# Fitting a nanobody to a bacterial HNH protein

How does a binder hold a surface that offers exposed backbone, small nonpolar patches and charges of both signs? This site, on a bacterial protein containing an HNH endonuclease signature motif, presents all three across a cysteine-bearing loop and nearby helices. Nonpolar groups need covering, while buried polar groups need hydrogen-bond partners to replace the water they lose.

Target sequence: MRSKNKPAPTKAEKAHADRLASMACVVCGSPGPSTVHHIKQRSFWYCVPLCQDCHQGPMLGIHGQKRAWTLAKMDETDALAATIERLNG

Starting nanobody: QVQLQESGGGLVQTGGSLRLSCKASGRTISDFTMAWSRQAPGKQREFVASIMYIGGYTYYSGSVKGRFTVSRDNAKETVYLQMNDLKPEDSAVYYCAATEYDPRRGYYSDKVYWGRGTQVTVSS

All structures and outcomes here are computed, with each mutation judged by comparing predicted interfaces, and nothing is measured. Numbering runs sequentially along each chain rather than following an antibody scheme, and mutations always belong to the nanobody.

At the start, the nanobody's T33, M52, T99 and Y108 gather around the target loop at V27, C28 and G29. Its S50 hydrogen-bonds to target S30, and its A35, A97, V112 and W114 surround target P31. CDR2 also reaches target D53, L60 and L71, while CDR3 meets target A82, E85 and R86. Each round is compared with the current lead, initially this design.

## The target loop and the CDRs around it

Is the predicted effect of Y57Q/T58P/Y108F on affinity enhancing, neutral or detrimental? Neutral, so the starting design stays. In CDR2, position 57 moves from target L71 to L60, and position 58 has no steady contact before or after. In CDR3, F108 covers target V27, C28 and G29 as tyrosine does, but drops the hydrogen bonds to C28 and R86. Nearby, the nanobody's M52 gains target A72 while its I54 loses L71, so gains and losses may cancel.

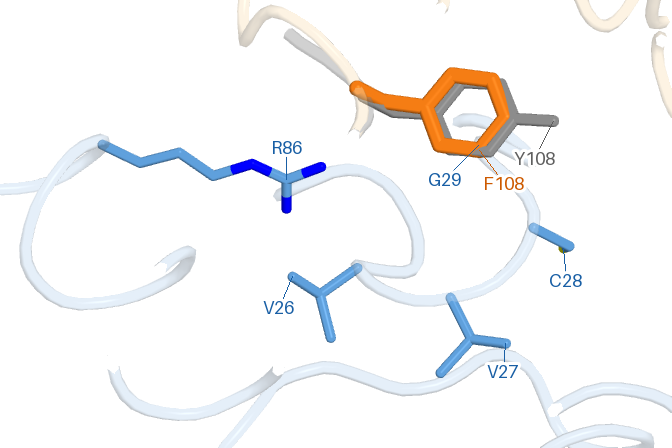
Y108F beside target V27, C28, G29 and R86, with the old side chain gray, the new one orange and the target's residues blue. These views use one predicted model apiece and draw its polar contacts as dashes; the text follows the consensus of the predictions, so the two can differ.

Does Y57Q/Y108F weaken predicted binding? No, it strengthens it, and this becomes the current lead. Q57 gives up the tyrosine's contact with target L71 and only grazes L60 and R67. F108 keeps its ring against the target loop and its backbone hydrogen bond to target R86, though the bond to C28 goes. That bond appears dispensable, but the contacts do not explain the gain, and neither mutation can take sole credit.

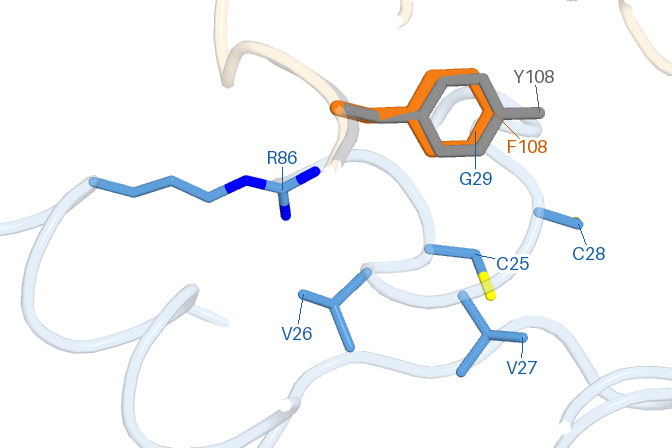
Y108F next to target V27, C28, G29 and R86.

How is predicted binding affected by A35E? Very negatively. A35, in CDR1, rests its methyl group against target P31, and with glutamate there the model finds no convincing way to dock the nanobody. A proline ring offers nothing to offset a buried charge, and the longer side chain probably lacks room too.

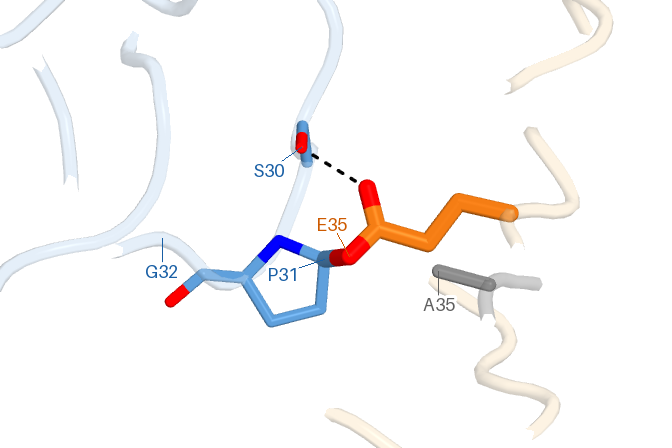
A35E near target S30, P31 and G32.

## The flanks of CDR2 and CDR3

Is Y53H/Y59S/V112T expected to improve binding, or is it a liability? It improves predicted binding and becomes the current lead. The clearest change is in CDR2, where Y59 spreads across target C28, D53, C54 and L60, whereas S59 concentrates on D53 and hydrogen-bonds to it. A small hydroxyl suits that carboxylate, though the three mutations are not separated. The nanobody's position 53 stays without a steady partner, and T112, like the valine, only brushes target A24 and P31.

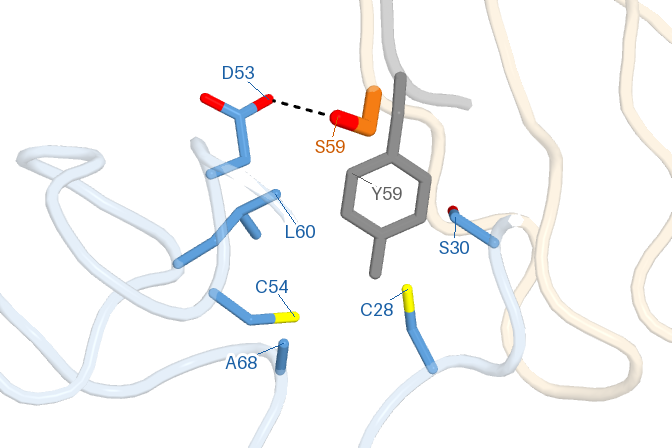
Y59S among target C28, D53, C54 and L60.

Would R105K/F108Y/T112Y enhance modelled affinity, leave it alone or reduce it? It reduces it, and the current lead stands. In CDR3, lysine keeps the arginine's salt bridge to target E85, while Y108 covers the loop but lacks the backbone bond to target R86. Y112 presses against target A24 and P31 and hydrogen-bonds to the backbone of G29, as the nanobody's T99 loses its own bond to G29 and A97 leaves P31. The larger residue may displace useful neighbours, although any of the mutations could contribute.

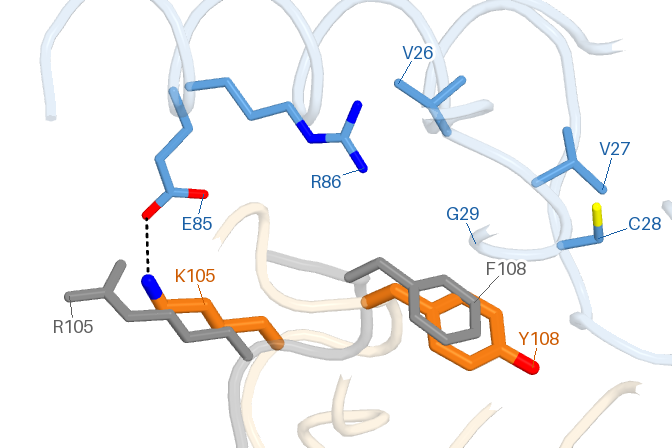
F108Y and R105K with target V27, C28, G29, E85 and R86.

Does G56D weaken binding in the model? No, it strengthens it, and the mutation joins the current lead. Neither glycine nor aspartate at this CDR2 position touches the target steadily, but the neighbouring Q57 now lies against target L71. The benefit is probably indirect, perhaps because aspartate restricts a flexible turn and helps position the glutamine.

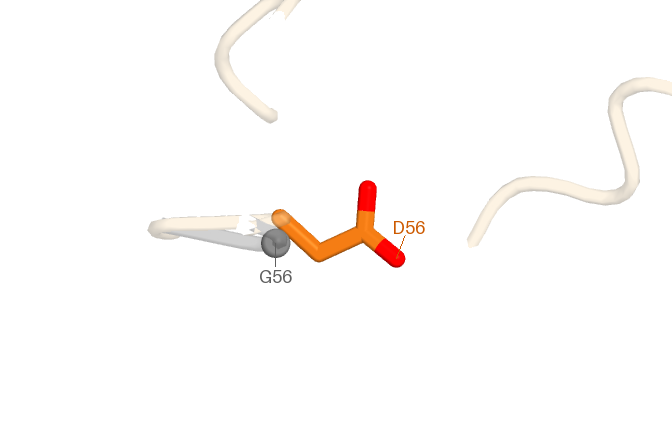
G56D, with no target residue near enough to be drawn.

What does F108Y/S109R/D110V do to predicted binding? It weakens it greatly. Y108 preserves the phenylalanine's contacts, and R109, like serine, scarcely reaches target R86. V110 still touches R86 but loses the aspartate's contact with target M23. Removing an acid and adding a base beside a target arginine plausibly makes this stretch of CDR3 too positive, though the round does not show which mutation matters most.

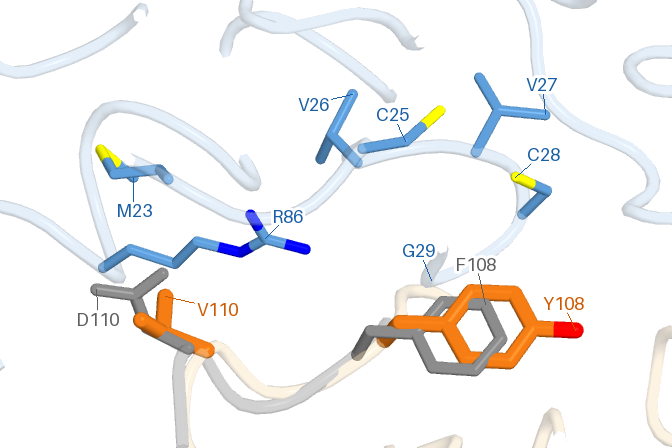
F108Y and D110V near target M23, V27, C28, G29 and R86.

Does G106P/D110Y improve predicted binding, or is it a liability? It is a severe liability, leaving no reliable docked arrangement. In the current lead, G106 skims target M74 and D110 sits against target M23 and R86. Proline could forbid a CDR3 backbone shape that glycine allows, while tyrosine replaces a compact acid with a bulky ring. Either might be enough.

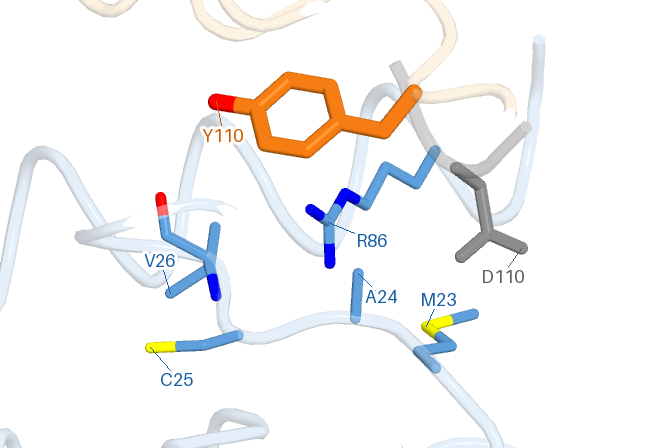
D110Y, laid onto the earlier design's pose, near target M23, A24 and R86.

## Along the target's helices

Is I54D predicted to be enhancing, neutral or detrimental? Detrimental. The nanobody's I54, in CDR2, touches target L71 only lightly, and aspartate makes no steady contact at all. Q57 also loses its contact with target L71 and a hydrogen bond to R67, which it makes in the current lead. A charge is a poor partner for leucine, and the isoleucine may help support this whole edge of CDR2.

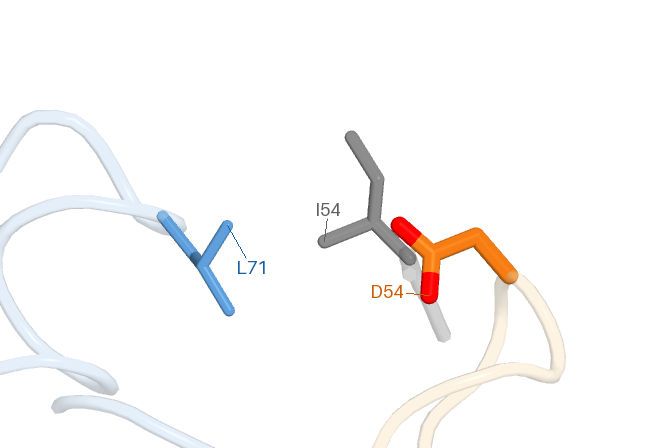
I54D beside target L71.

Does T33W/G106N/Y107L weaken predicted binding? Yes, drastically, and the model cannot settle on a bound arrangement. In the current lead, T33 of CDR1 fits against target C28 and G29 and hydrogen-bonds to the C28 backbone. In CDR3, G106 lies near target M74, and Y107 rests on A82 and hydrogen-bonds to E85. Tryptophan probably crowds the loop, and leucine has no polar group for the glutamate, but the blame cannot be divided.

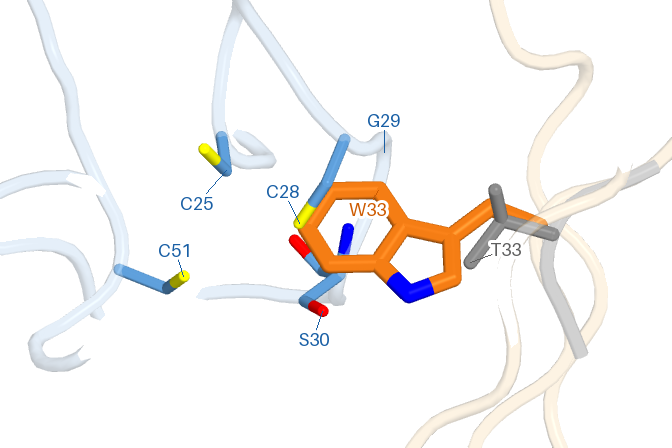
T33W, placed on the earlier design's pose, by target C28, G29 and S30.

How does modelled binding respond to Q57R? Very badly. Q57 lies against target L60 and L71 while hydrogen-bonding to R67. Arginine keeps L60 and reaches target C28, but loses both L71 and the hydrogen bond. A neutral amide can accept a bond from target R67, whereas another arginine would be expected to repel it.

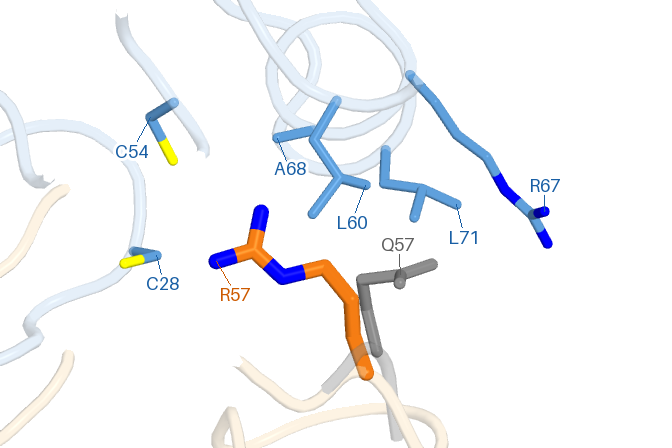
Q57R among target C28, L60, R67 and L71.

Is D110T a predicted improvement or a liability? A liability. Threonine stays against target R86 but loses M23, as valine does in the earlier combination. This time the mutation stands alone, so the aspartate itself evidently matters. Its negative charge probably complements R86, even though no salt bridge is modelled between them.

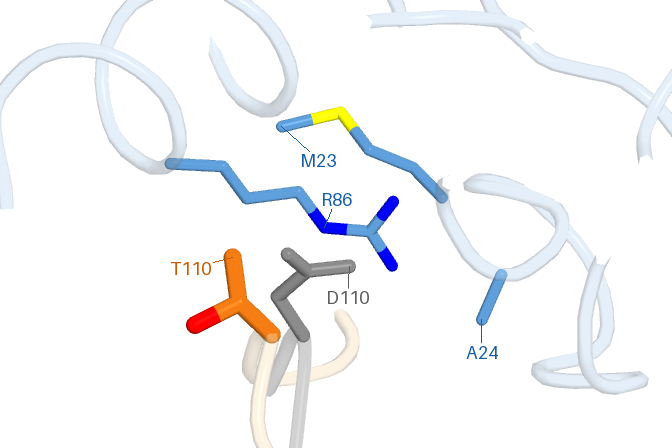
D110T near target M23, A24 and R86.

## Around target C28

Should F108E be classed as enhancing, neutral or detrimental to predicted affinity? Strongly detrimental, with no trustworthy complex emerging. F108 covers target V27, C28 and G29, and its backbone hydrogen-bonds to R86. Glutamate removes the broad ring and puts a charge against an uncharged patch, a cost that the nearby target arginine apparently cannot repay.

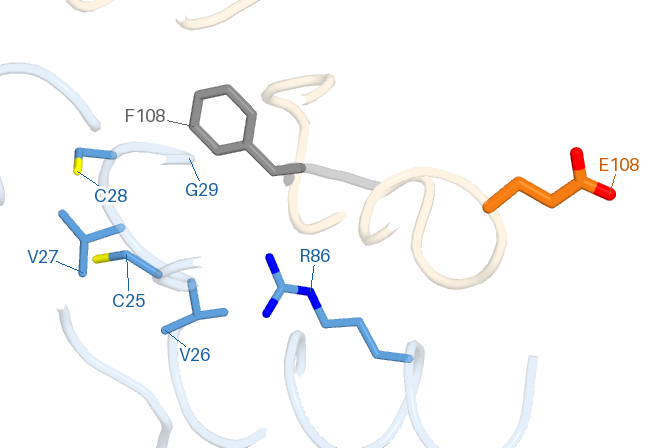
F108E, overlaid on the earlier design's pose, beside target V27, C28, G29 and R86.

Does T33W/M52W/F108N weaken binding in the prediction? Yes, severely, and the nanobody has no dependable placement. In the current lead, all three original residues touch target C28, each from a different CDR. The tryptophans add considerable bulk while asparagine takes away the aromatic cover. The fit around the cysteine is probably disrupted, though no single mutation is shown to be responsible.

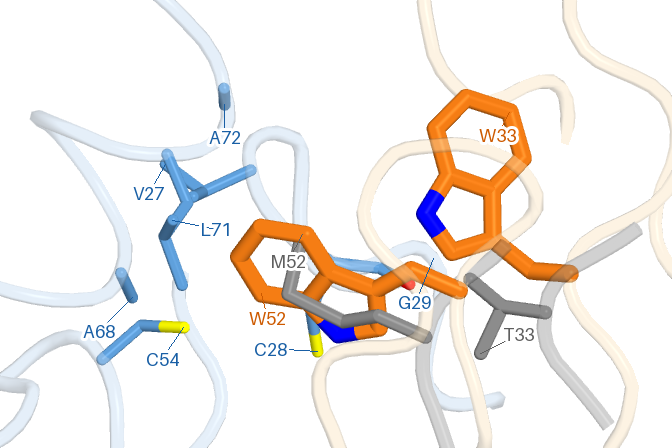
M52W and T33W near target V27, C28, G29, A68 and L71.

How is predicted binding affected by T33S? Negatively. Serine retains the hydrogen bond to the backbone of target C28 and the contact with G29, but no longer nestles against C28. The nanobody's S50 also loses its bond to target S30. Since serine is threonine without a methyl group, that methyl seems to fill useful space and steady the surrounding contacts.

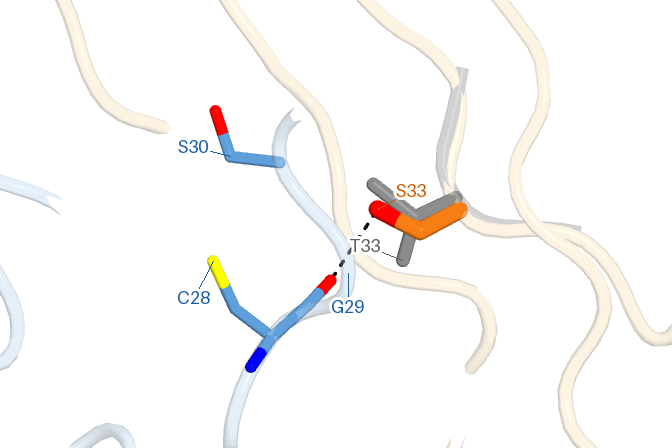
T33S beside target C28, G29 and S30.

## From CDR2 across to CDR3

Does T58P improve modelled binding, or is it a liability? It improves it and is carried into the current lead. Threonine and proline both only graze target L60. Elsewhere, M52 gains contact with target A68, while F108 loses its backbone bond to R86. Proline may stiffen CDR2 in a useful shape. Yet the first round, which includes it, fares less well than the second, so any benefit seems to depend on the surrounding sequence.

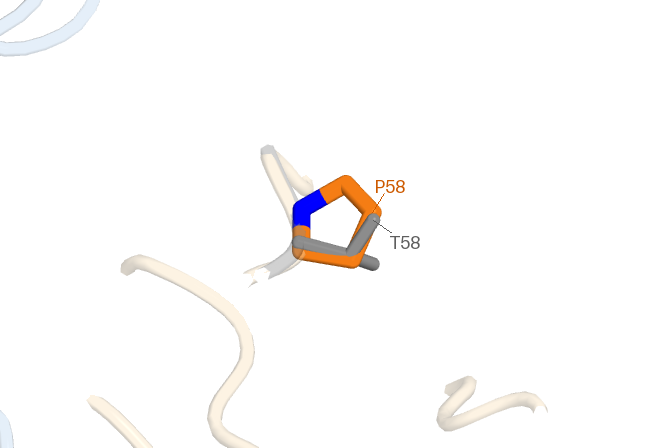
T58P, with no target residue within drawing distance.

Is the computed effect of D31N/Y107N enhancing, neutral or detrimental? Neutral, and the current lead is kept. The nanobody's position 31, in CDR1, has no steady target contact either way. N107 preserves the tyrosine's contact with target A82 and hydrogen bond to E85, adding a bond to the A82 backbone and a contact with R86. A small amide can apparently stand in for the ring here.

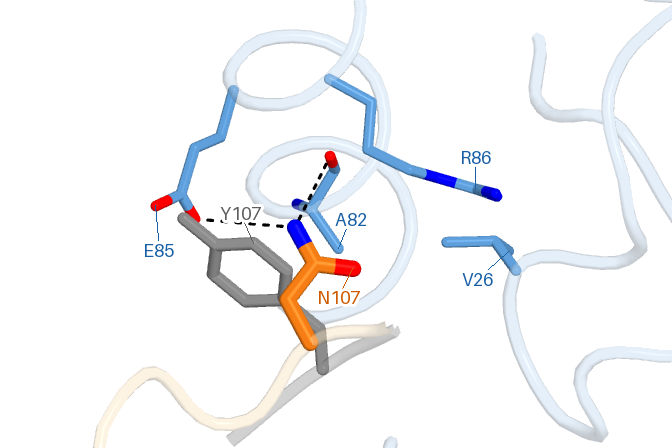
Y107N near target A82, E85 and R86.

Does Y107N/S109Y weaken predicted binding? No, it looks essentially unaffected, and the current lead stays. N107 again touches target A82, but now hydrogen-bonds to R86 and the backbone of V26 instead of E85. Y109 loses the serine's faint contact with target R86. Position 107 seems able to switch polar partners at little cost.

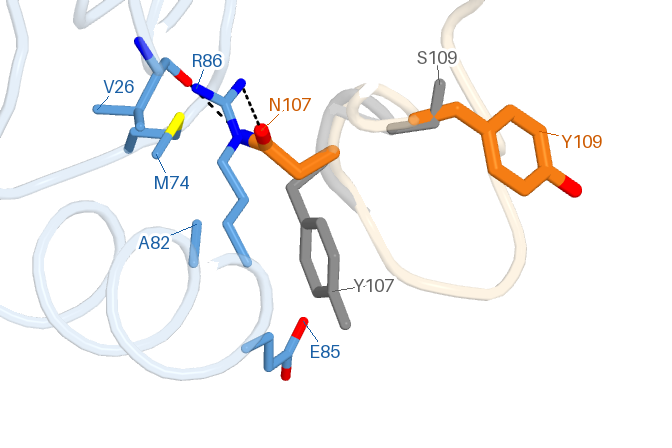
Y107N and S109Y with target V26, A82, E85 and R86.

How is binding expected to change with S50E/Y107N/S109A? It falls sharply, and no credible bound arrangement remains. In the current lead, S50 of CDR2 hydrogen-bonds to target S30, Y107 meets A82 and E85, and S109 hardly reaches R86. Because the preceding rounds tolerate N107 and a change at 109, suspicion falls on the longer, charged glutamate at 50, although it is never tested alone.

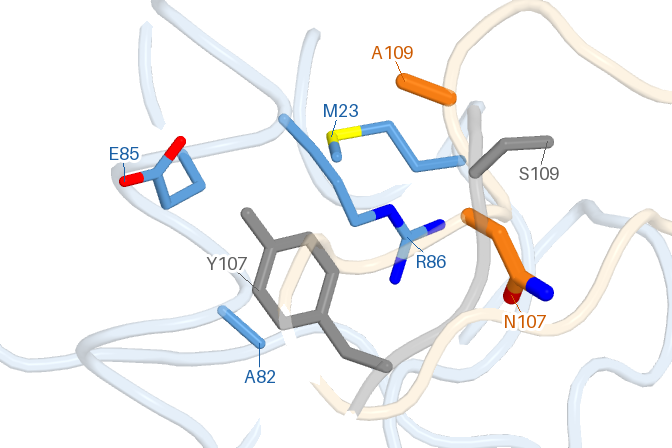
Y107N and S109A, laid onto the earlier design's pose, near target A82, E85 and R86.

## What this target wants

The best design overall carries Y53H/G56D/Y57Q/T58P/Y59S/Y108F/V112T. It is predicted to bind far better than the starting nanobody, with moderate confidence in the modelled interface.

Final nanobody: QVQLQESGGGLVQTGGSLRLSCKASGRTISDFTMAWSRQAPGKQREFVASIMHIGDQPSYSGSVKGRFTVSRDNAKETVYLQMNDLKPEDSAVYYCAATEYDPRRGYFSDKTYWGRGTQVTVSS

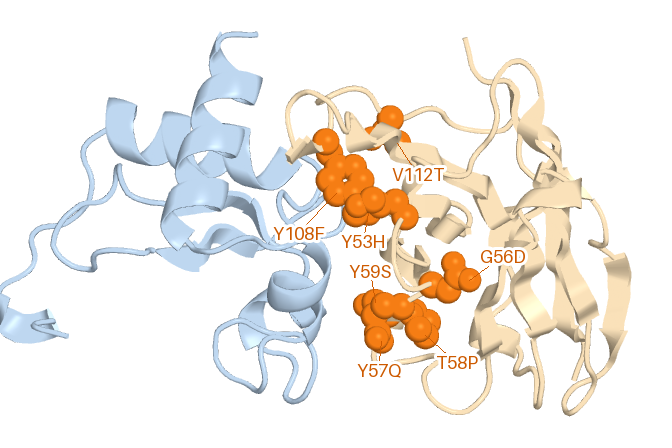
The whole final complex, with the target pale blue, the nanobody pale orange and the side chains that differ from the start as orange spheres.

The predictions favor a close, uncharged fit around the target loop from V27 to P31. On the nanobody, that means threonine at 33, with both its hydroxyl and its methyl, an aromatic ring at 108 and a small residue at 35. M52 adds nonpolar cover, W114 meets target P31, and S50 and T99 supply compact hydrogen-bonding groups.

Around that centre, they favor nonpolar I54 beside target L71, a neutral amide at 57 for target R67, and an acid at 110 near target R86. Serine at 59 suits target D53, though it is tested only in combination. Position 107 accepts tyrosine or asparagine, both able to hydrogen-bond, and D56 and P58 appear to help by shaping CDR2.

The predictions argue against acids at nanobody positions 35, 54 and 108, arginine at 57, trimming T33 and neutralizing D110. With less certainty, because the mutations come in groups, they also discourage glutamate at 50, tryptophan at 33 or 52, and replacing G106.